# Nanobody design against an HpyO/CreE-like FAD/NAD(P)-binding domain

The target was the FAD-dependent urate hydroxylase HpyO/Asp monooxygenase CreE-like FAD/NAD(P)-binding domain-containing protein from Nostocaceae.

Target sequence: MNSSTLNLNISPVTFAIIGGGFSGSLVAANLLRNATMPLSIKLIERNSEVGRGVAYGTQVNCHLLNVPAGKMSAFPDELNHFLNWLHQNGHQEVTAATFVPRQVYGDYVQATLKEAEVNAPANVRLERIVDKAIAIETTTHSTTVYLSSGQRLYVKKLY

Starting nanobody, numbered sequentially along the chain: QVQLVESGGGLVQPGGSLRLSCAASRSIFGFPAMGWYRQAPGKERESVASHYFGGSTDYADSVKGRFTISRDNAKNTVYLQMNSLKPEDTAVYYCTTIDFGGEIVSWGQGTQVTVSS

Here is the predicted structure of the unmutated complex.
Amino acid sequence: MNSSTLNLNISPVTFAIIGGGFSGSLVAANLLRNATMPLSIKLIERNSEVGRGVAYGTQVNCHLLNVPAGKMSAFPDELNHFLNWLHQNGHQEVTAATFVPRQVYGDYVQATLKEAEVNAPANVRLERIVDKAIAIETTTHSTTVYLSSGQRLYVKKLY
Amino acid sequence: QVQLVESGGGLVQPGGSLRLSCAASRSIFGFPAMGWYRQAPGKERESVASHYFGGSTDYADSVKGRFTISRDNAKNTVYLQMNSLKPEDTAVYYCTTIDFGGEIVSWGQGTQVTVSS
């Protein structure tokens, strides 16, 4: 019987994020940065891609986003976070009203997620799972995510 | 894919208030924008209010000062508080999610708001 204090069945709460794209990566970054309790964060992506669309990741500079840069901060409490990152990363000319290429925003999202991972407390961890969510079973108190590999995830919250 | 269900519509007299709710089937936290559109009889759908991930909001000129959009991420819900309602606000109100490309990727089924004496 494992009786150490490190083997408590009440350790990190599990949250799952289905889909890695920009949205999933931003959710992960916010959870990593703002967690007030131990968390196990499972980011479930169907492909081994790193949160960019493989089919469209090469459409550099000609595929602009339709949301202005000033409204695209990764963090609600730092409204200028993306603008400041842009200015620190070679895009000094960009203003809050500027629409930026999708690839530039992708670079920001990846950098932001990496920094959040590095800065997270030891008891807040991200796991990337390459698999497909095929079924979700929700009860009043829990959610089970069924993966195509046969794996089941028992999660407190699903994104 | 997120499912959106609006509620809170109804019949109200001019000058009255309603609060619309939009419940999402999964977390709304990661969406770059959530919004409300409306379609009045014989008119095209128009944007009413948008709430961006970073906390900024936009409103149509016709509703500024009267309507307030807000999010409750813990409840996966977006609200539209509508005050000082006018007959011109009569419409079906739709909740939307907007992706990083600026495209609306989900629509609710709509809730009817009728402002009439």

All structures and binding effects here came from computation, and none was measured.

## The CDR1 and CDR2 loops

Step 1 combined Tyr52Phe, Phe53Arg and Gly54Ile in CDR2. Tyr52 had rested on the target's Val67 and Lys71, Phe53 on its Ala74, and Gly54 had grazed its Pro76 and Leu79. Predicted affinity fell relative to the starting design, which remained the reference (the best design so far). The variant could not be placed reliably, so its contacts offered no explanation.

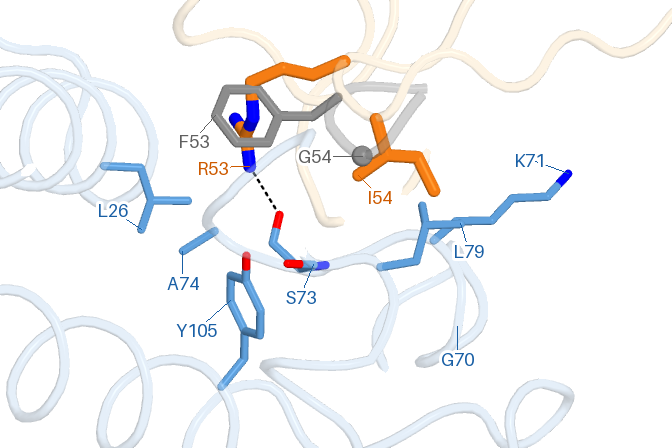
Phe53Arg and Gly54Ile near target Lys71, Ala74 and Leu79, with old side chains gray, new ones orange and target residues blue. Here and below, any dashes link polar atoms that lie close in one sampled model; the text goes by what most predictions agree on, which may be fewer bonds.

Step 2 made Gly30Met, Pro32Leu and Phe53Arg. Gly30 had a backbone hydrogen bond to target Ser23, which Pro32 only brushed, and Phe53 lay on target Ala74. The modelled interface improved, and this became the reference. On the target, Met30 kept the bond and packed against Ser23 and Val27, Leu32 reached Val67, and Arg53 hydrogen-bonded to the Ala74 backbone. Added nonpolar contact plausibly helped, though no single change could take the credit.

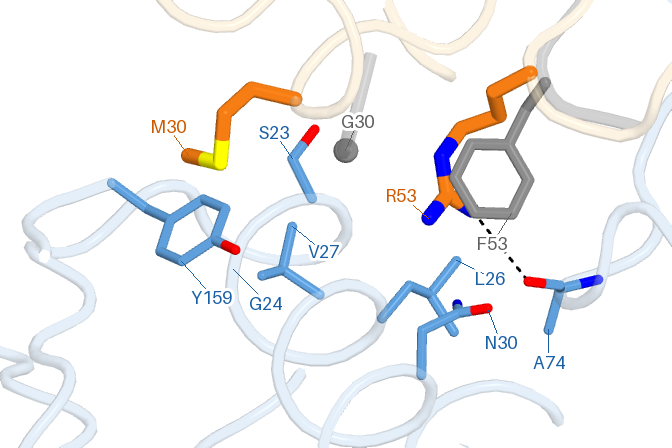
Phe53Arg and Gly30Met with target Ser23, Val27 and Ala74.

Step 3 tried Phe29Trp, enlarging a CDR1 ring that sat on target Val27 and Asn30. The predicted effect was negative. Trp29 kept both partners and added target Pro76, but the binder's Met30 lost target Val27, suggesting that the larger ring disturbed its neighbor.

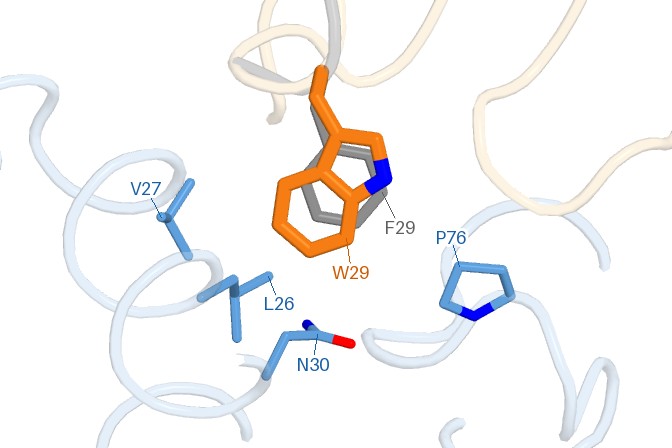
Phe29Trp with target Val27, Asn30 and Pro76.

Step 4 made Gly54Ile alone, where the glycine had skimmed target Ser73, Phe75, Pro76 and Leu79. Predicted affinity rose sharply, and the change was carried forward. Ile54 packed against the target's Lys71, Ser73, Pro76 and Leu79, probably filling space that glycine had left empty. A change from a poorly performing combination could thus be valuable in another setting.

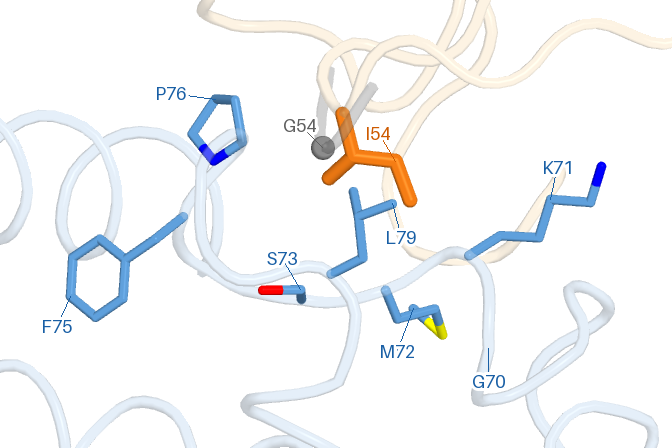
Gly54Ile with target Lys71, Ser73, Pro76 and Leu79.

In step 5, Tyr52Phe removed the hydroxyl from a ring lying on target Lys71. Predicted affinity was essentially unchanged, so the reference kept tyrosine. Phe52 touched target Val67 and Lys71, and the hydroxyl appeared dispensable.

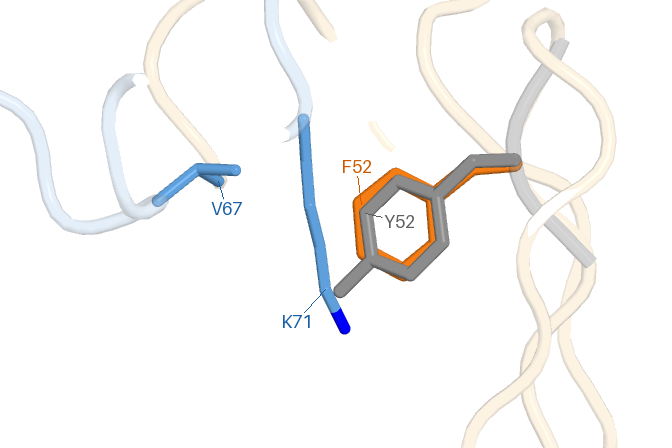
Tyr52Phe with target Val67 and Lys71.

## CDR3 and the neighboring loops

Step 6 brought together Ile54Val, Phe100Asn and Gly101Met. Ile54 had filled the site by target Pro76 and Leu79. Phe100 had nestled among the target's Phe22, Ser23, Leu26, Met72 and Tyr105, and Gly101 had a backbone-to-backbone hydrogen bond with its Asn66. The modelled interface deteriorated greatly.

Val54 no longer reached target Pro76, and Asn100 kept only target Phe22 and Ser23, the latter by a hydrogen bond. Met101 retained its backbone bond and gained target Phe22, Leu65 and Arg102. The packing lost at positions 54 and 100 may have outweighed that gain.

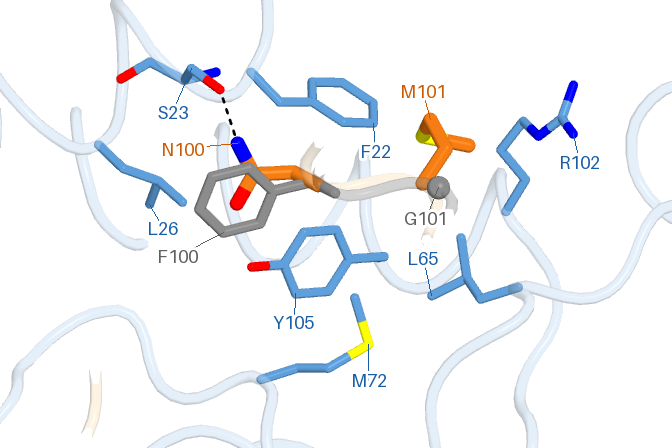
Phe100Asn and Gly101Met with target Phe22, Ser23, Leu65 and Tyr105.

Step 7 combined Phe29Arg, Leu32Ile and Tyr52Trp. In the reference, Phe29 lay on target Asn30 and Pro76, Leu32 on target Val67, and Tyr52 on target Lys71. Predicted affinity fell. Ile32 and Trp52 kept their partners, whereas Arg29 merely grazed target Val27 and Tyr159. Losing the ring's packing was a plausible cause, though it was not isolated.

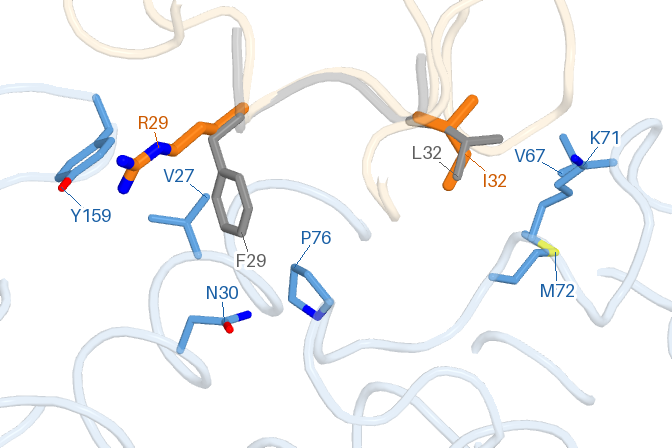
Phe29Arg and Leu32Ile with target Asn30, Val67 and Pro76.

Step 8 tested Phe100Arg at the ring surrounded by target Phe22, Ser23, Leu26, Met72 and Tyr105. The predicted effect was strongly negative. No dependable binding arrangement emerged, but a charged group would presumably suit this mostly nonpolar site poorly.

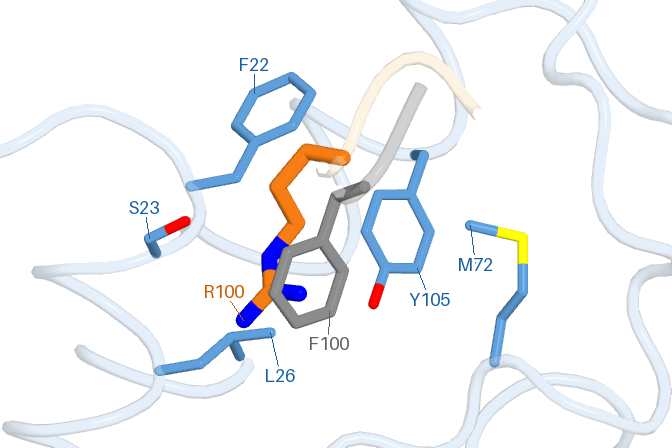
Phe100Arg with target Phe22, Leu26 and Tyr105.

Step 9 made Tyr52Phe, Thr57Val and Gly101Tyr. Tyr52 had leaned on target Lys71, Thr57 had just reached it, and Gly101 had bonded to the backbone of target Asn66. The modelled interface deteriorated. Phe52 stayed on that lysine, while Val57 had no lasting contact. Tyr101 kept the backbone bond and packed on target Phe22 and Arg102, and binder Glu103 gained a salt bridge to that arginine. These contacts did not explain the decline, although the neutral step 5 pointed away from Phe52.

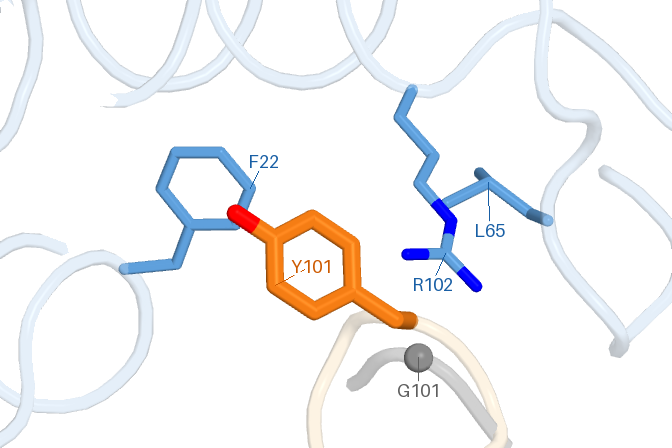
Gly101Tyr with target Phe22, Leu65 and Arg102.

In step 10, Asp58Ile replaced the CDR2 carboxylate that formed a salt bridge with target Lys71. Predicted affinity fell. Ile58 still packed on the lysine, but nonpolar contact apparently could not substitute for the charge pair.

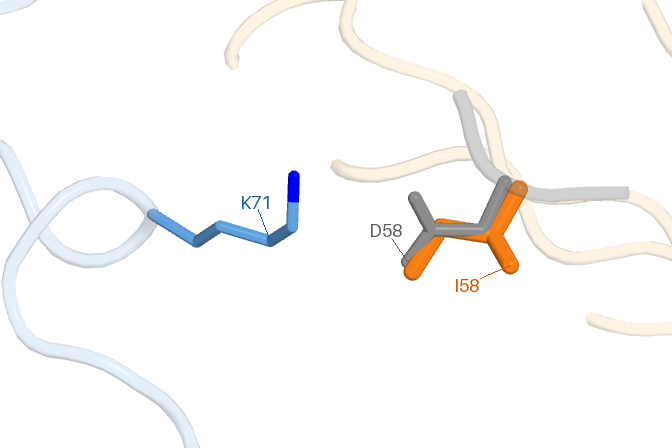
Asp58Ile with target Lys71.

Step 11 made Glu103Leu at a CDR3 residue in only slight contact with target Asn66. The modelled interface deteriorated severely. Leu103 was just as peripheral, so direct contacts left the result unexplained. The glutamate may have mattered for loop shape or longer-range electrostatics.

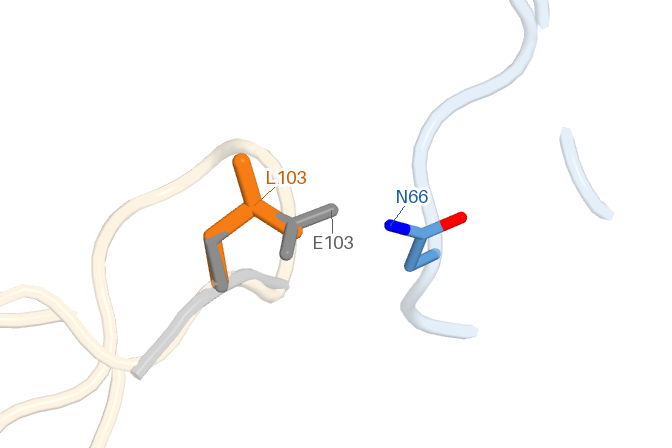
Glu103Leu with target Asn66.

## Around target Val27 and Lys71

Step 12, Phe29Tyr, added a hydroxyl to the ring resting on target Asn30 and Pro76. Predicted affinity fell steeply. Tyr29 kept both contacts, reached target Val27 and hydrogen-bonded to target Asn30, while binder Ile54 lost target Pro76. As with tryptophan, a larger ring may have unsettled nearby packing, and the new hydrogen bond did not compensate.

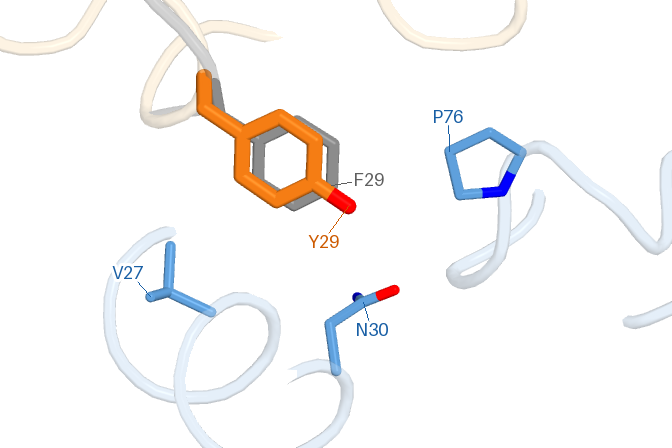
Phe29Tyr with target Val27, Asn30 and Pro76.

Step 13 combined Met30Gly, Arg53Phe and Ile54Asn. On the target, Met30 had covered Ile17, Ser23, Val27 and Tyr159, Arg53 had bonded to the backbone of Ser73 and Ala74, and Ile54 had packed on Lys71, Ser73, Pro76 and Leu79. The predicted effect was heavily negative.

Gly30 made only glancing contact, and Asn54 kept just target Leu79 while hydrogen-bonding to the backbone of target Gly70. Phe53 spread over target Asn30, Ala74, Phe75 and Pro76, which probably could not offset the packing lost at the other positions.

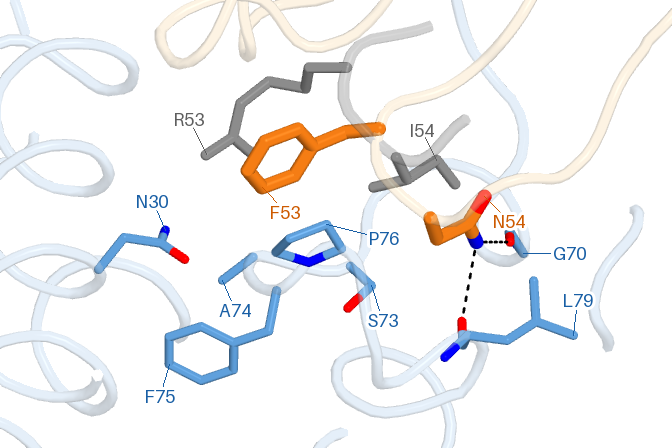
Ile54Asn and Arg53Phe with target Gly70, Ala74, Pro76 and Leu79.

Step 14 made Ser56Met, where the serine hardly reached target Lys71. Predicted affinity rose, giving a new reference. Met56 packed against that lysine, and the salt bridge from binder Asp58 survived. A lysine has a nonpolar stem below its charged tip, and the flexible methionine likely made use of it.

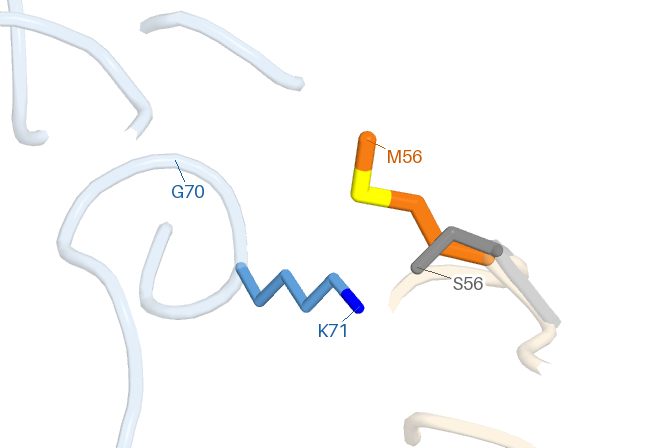
Ser56Met with target Gly70 and Lys71.

## Around target Ser23, Asn66 and Lys71

Step 15 made Met30Gly alone, removing the side chain that lay across target Ile17, Ser23, Val27 and Tyr159. The modelled interface deteriorated sharply. Gly30 preserved the backbone hydrogen bond to target Ser23 but none of the packing, which indicated that the methionine side chain itself was important.

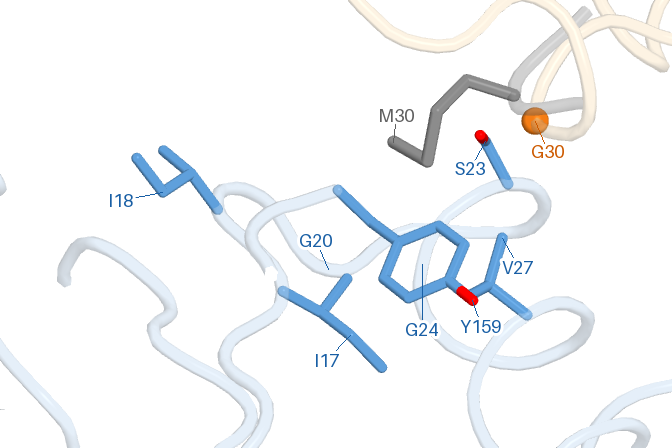
Met30Gly with target Ile17, Ser23, Val27 and Tyr159.

In step 16, Gly102Phe put a ring on a binder residue that had only brushed target Asn66 and Val67. There was a large fall in predicted affinity. Phe102 found little to pack against, and the neighboring Gly101 lost its backbone bond to target Asn66. The loop may have needed glycine's small size or conformational freedom to present that bond.

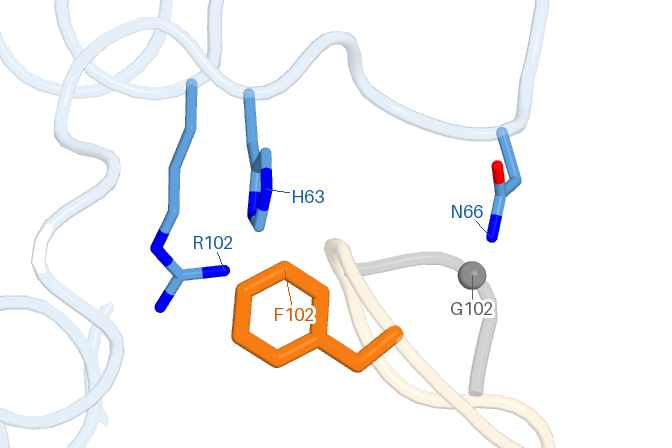
Gly102Phe with target His63, Asn66 and Arg102, with the old binder overlaid on the new pose.

Step 17 tried Asp58Tyr at the salt bridge to target Lys71. The predicted effect was strongly negative. Tyr58 held no consistent target contact, and binder Met30 and Ile54 each lost some packing. Both replacements at position 58 removed the charge, and tyrosine perhaps cost more because it did not even pack on the lysine.

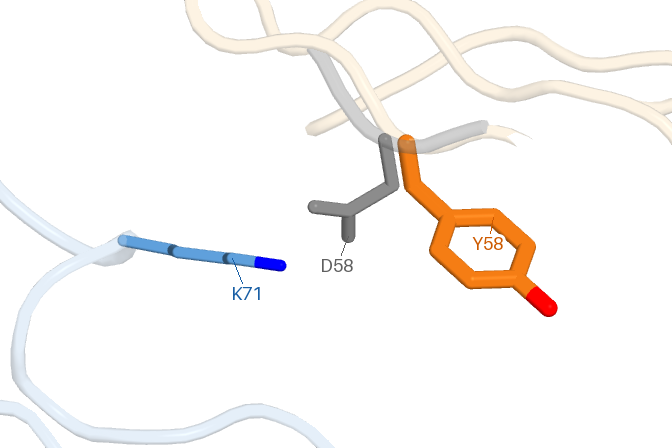
Asp58Tyr with target Lys71.

Step 18 made Phe100Leu, at a ring then touching target Phe22, Ser23, Leu26 and Tyr105. Predicted affinity fell substantially. Leu100 kept the other partners but missed target Leu26, and binder Arg53 lost its bond to target Ala74. Nonpolar character alone seemed insufficient, so the ring's size and flat shape probably mattered too.

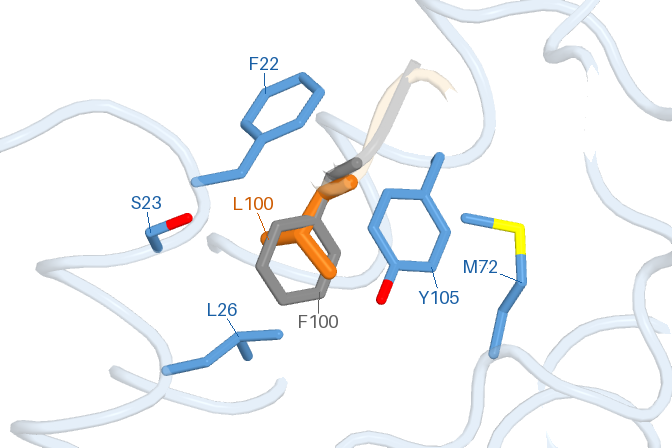
Phe100Leu with target Phe22, Leu26 and Tyr105.

## The interface as a whole

The best design was the reference from step 14, carrying Gly30Met, Pro32Leu, Phe53Arg, Gly54Ile and Ser56Met. Its interface was modelled with confidence, and its predicted affinity was far above that of the starting nanobody.

Final sequence: QVQLVESGGGLVQPGGSLRLSCAASRSIFMFLAMGWYRQAPGKERESVASHYRIGMTDYADSVKGRFTISRDNAKNTVYLQMNSLKPEDTAVYYCTTIDFGGEIVSWGQGTQVTVSS

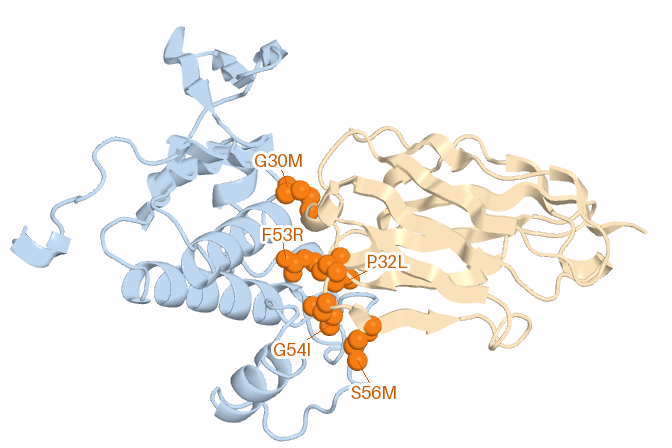
The whole final complex, with the target pale blue, the binder pale orange and side chains that differ from the start as orange spheres.

The predictions favored nonpolar side chains that fitted their sites closely: Met30 across target Ile17, Ser23, Val27 and Tyr159, Ile54 against target Pro76 and Leu79, Phe29 on target Asn30 and Pro76, and Phe100 among target Phe22, Leu26 and Tyr105. Target Lys71 was best served by a negative charge from Asp58 together with packing from Met56 and a ring at position 52, either tyrosine or phenylalanine. Leu32 on target Val67 and Arg53 at the target Ala74 backbone belonged to the best design, but neither was tested alone.

In CDR3, the predictions favored keeping Gly101 with its backbone bond to target Asn66, along with Gly102 and Glu103, despite their slight contact. They argued against larger rings at position 29, removing the side chain at 30 or 54, losing the charge at 58, and replacing the ring at 100. Extra contacts or a new hydrogen bond did not by themselves raise predicted affinity, especially when neighboring residues lost their own packing.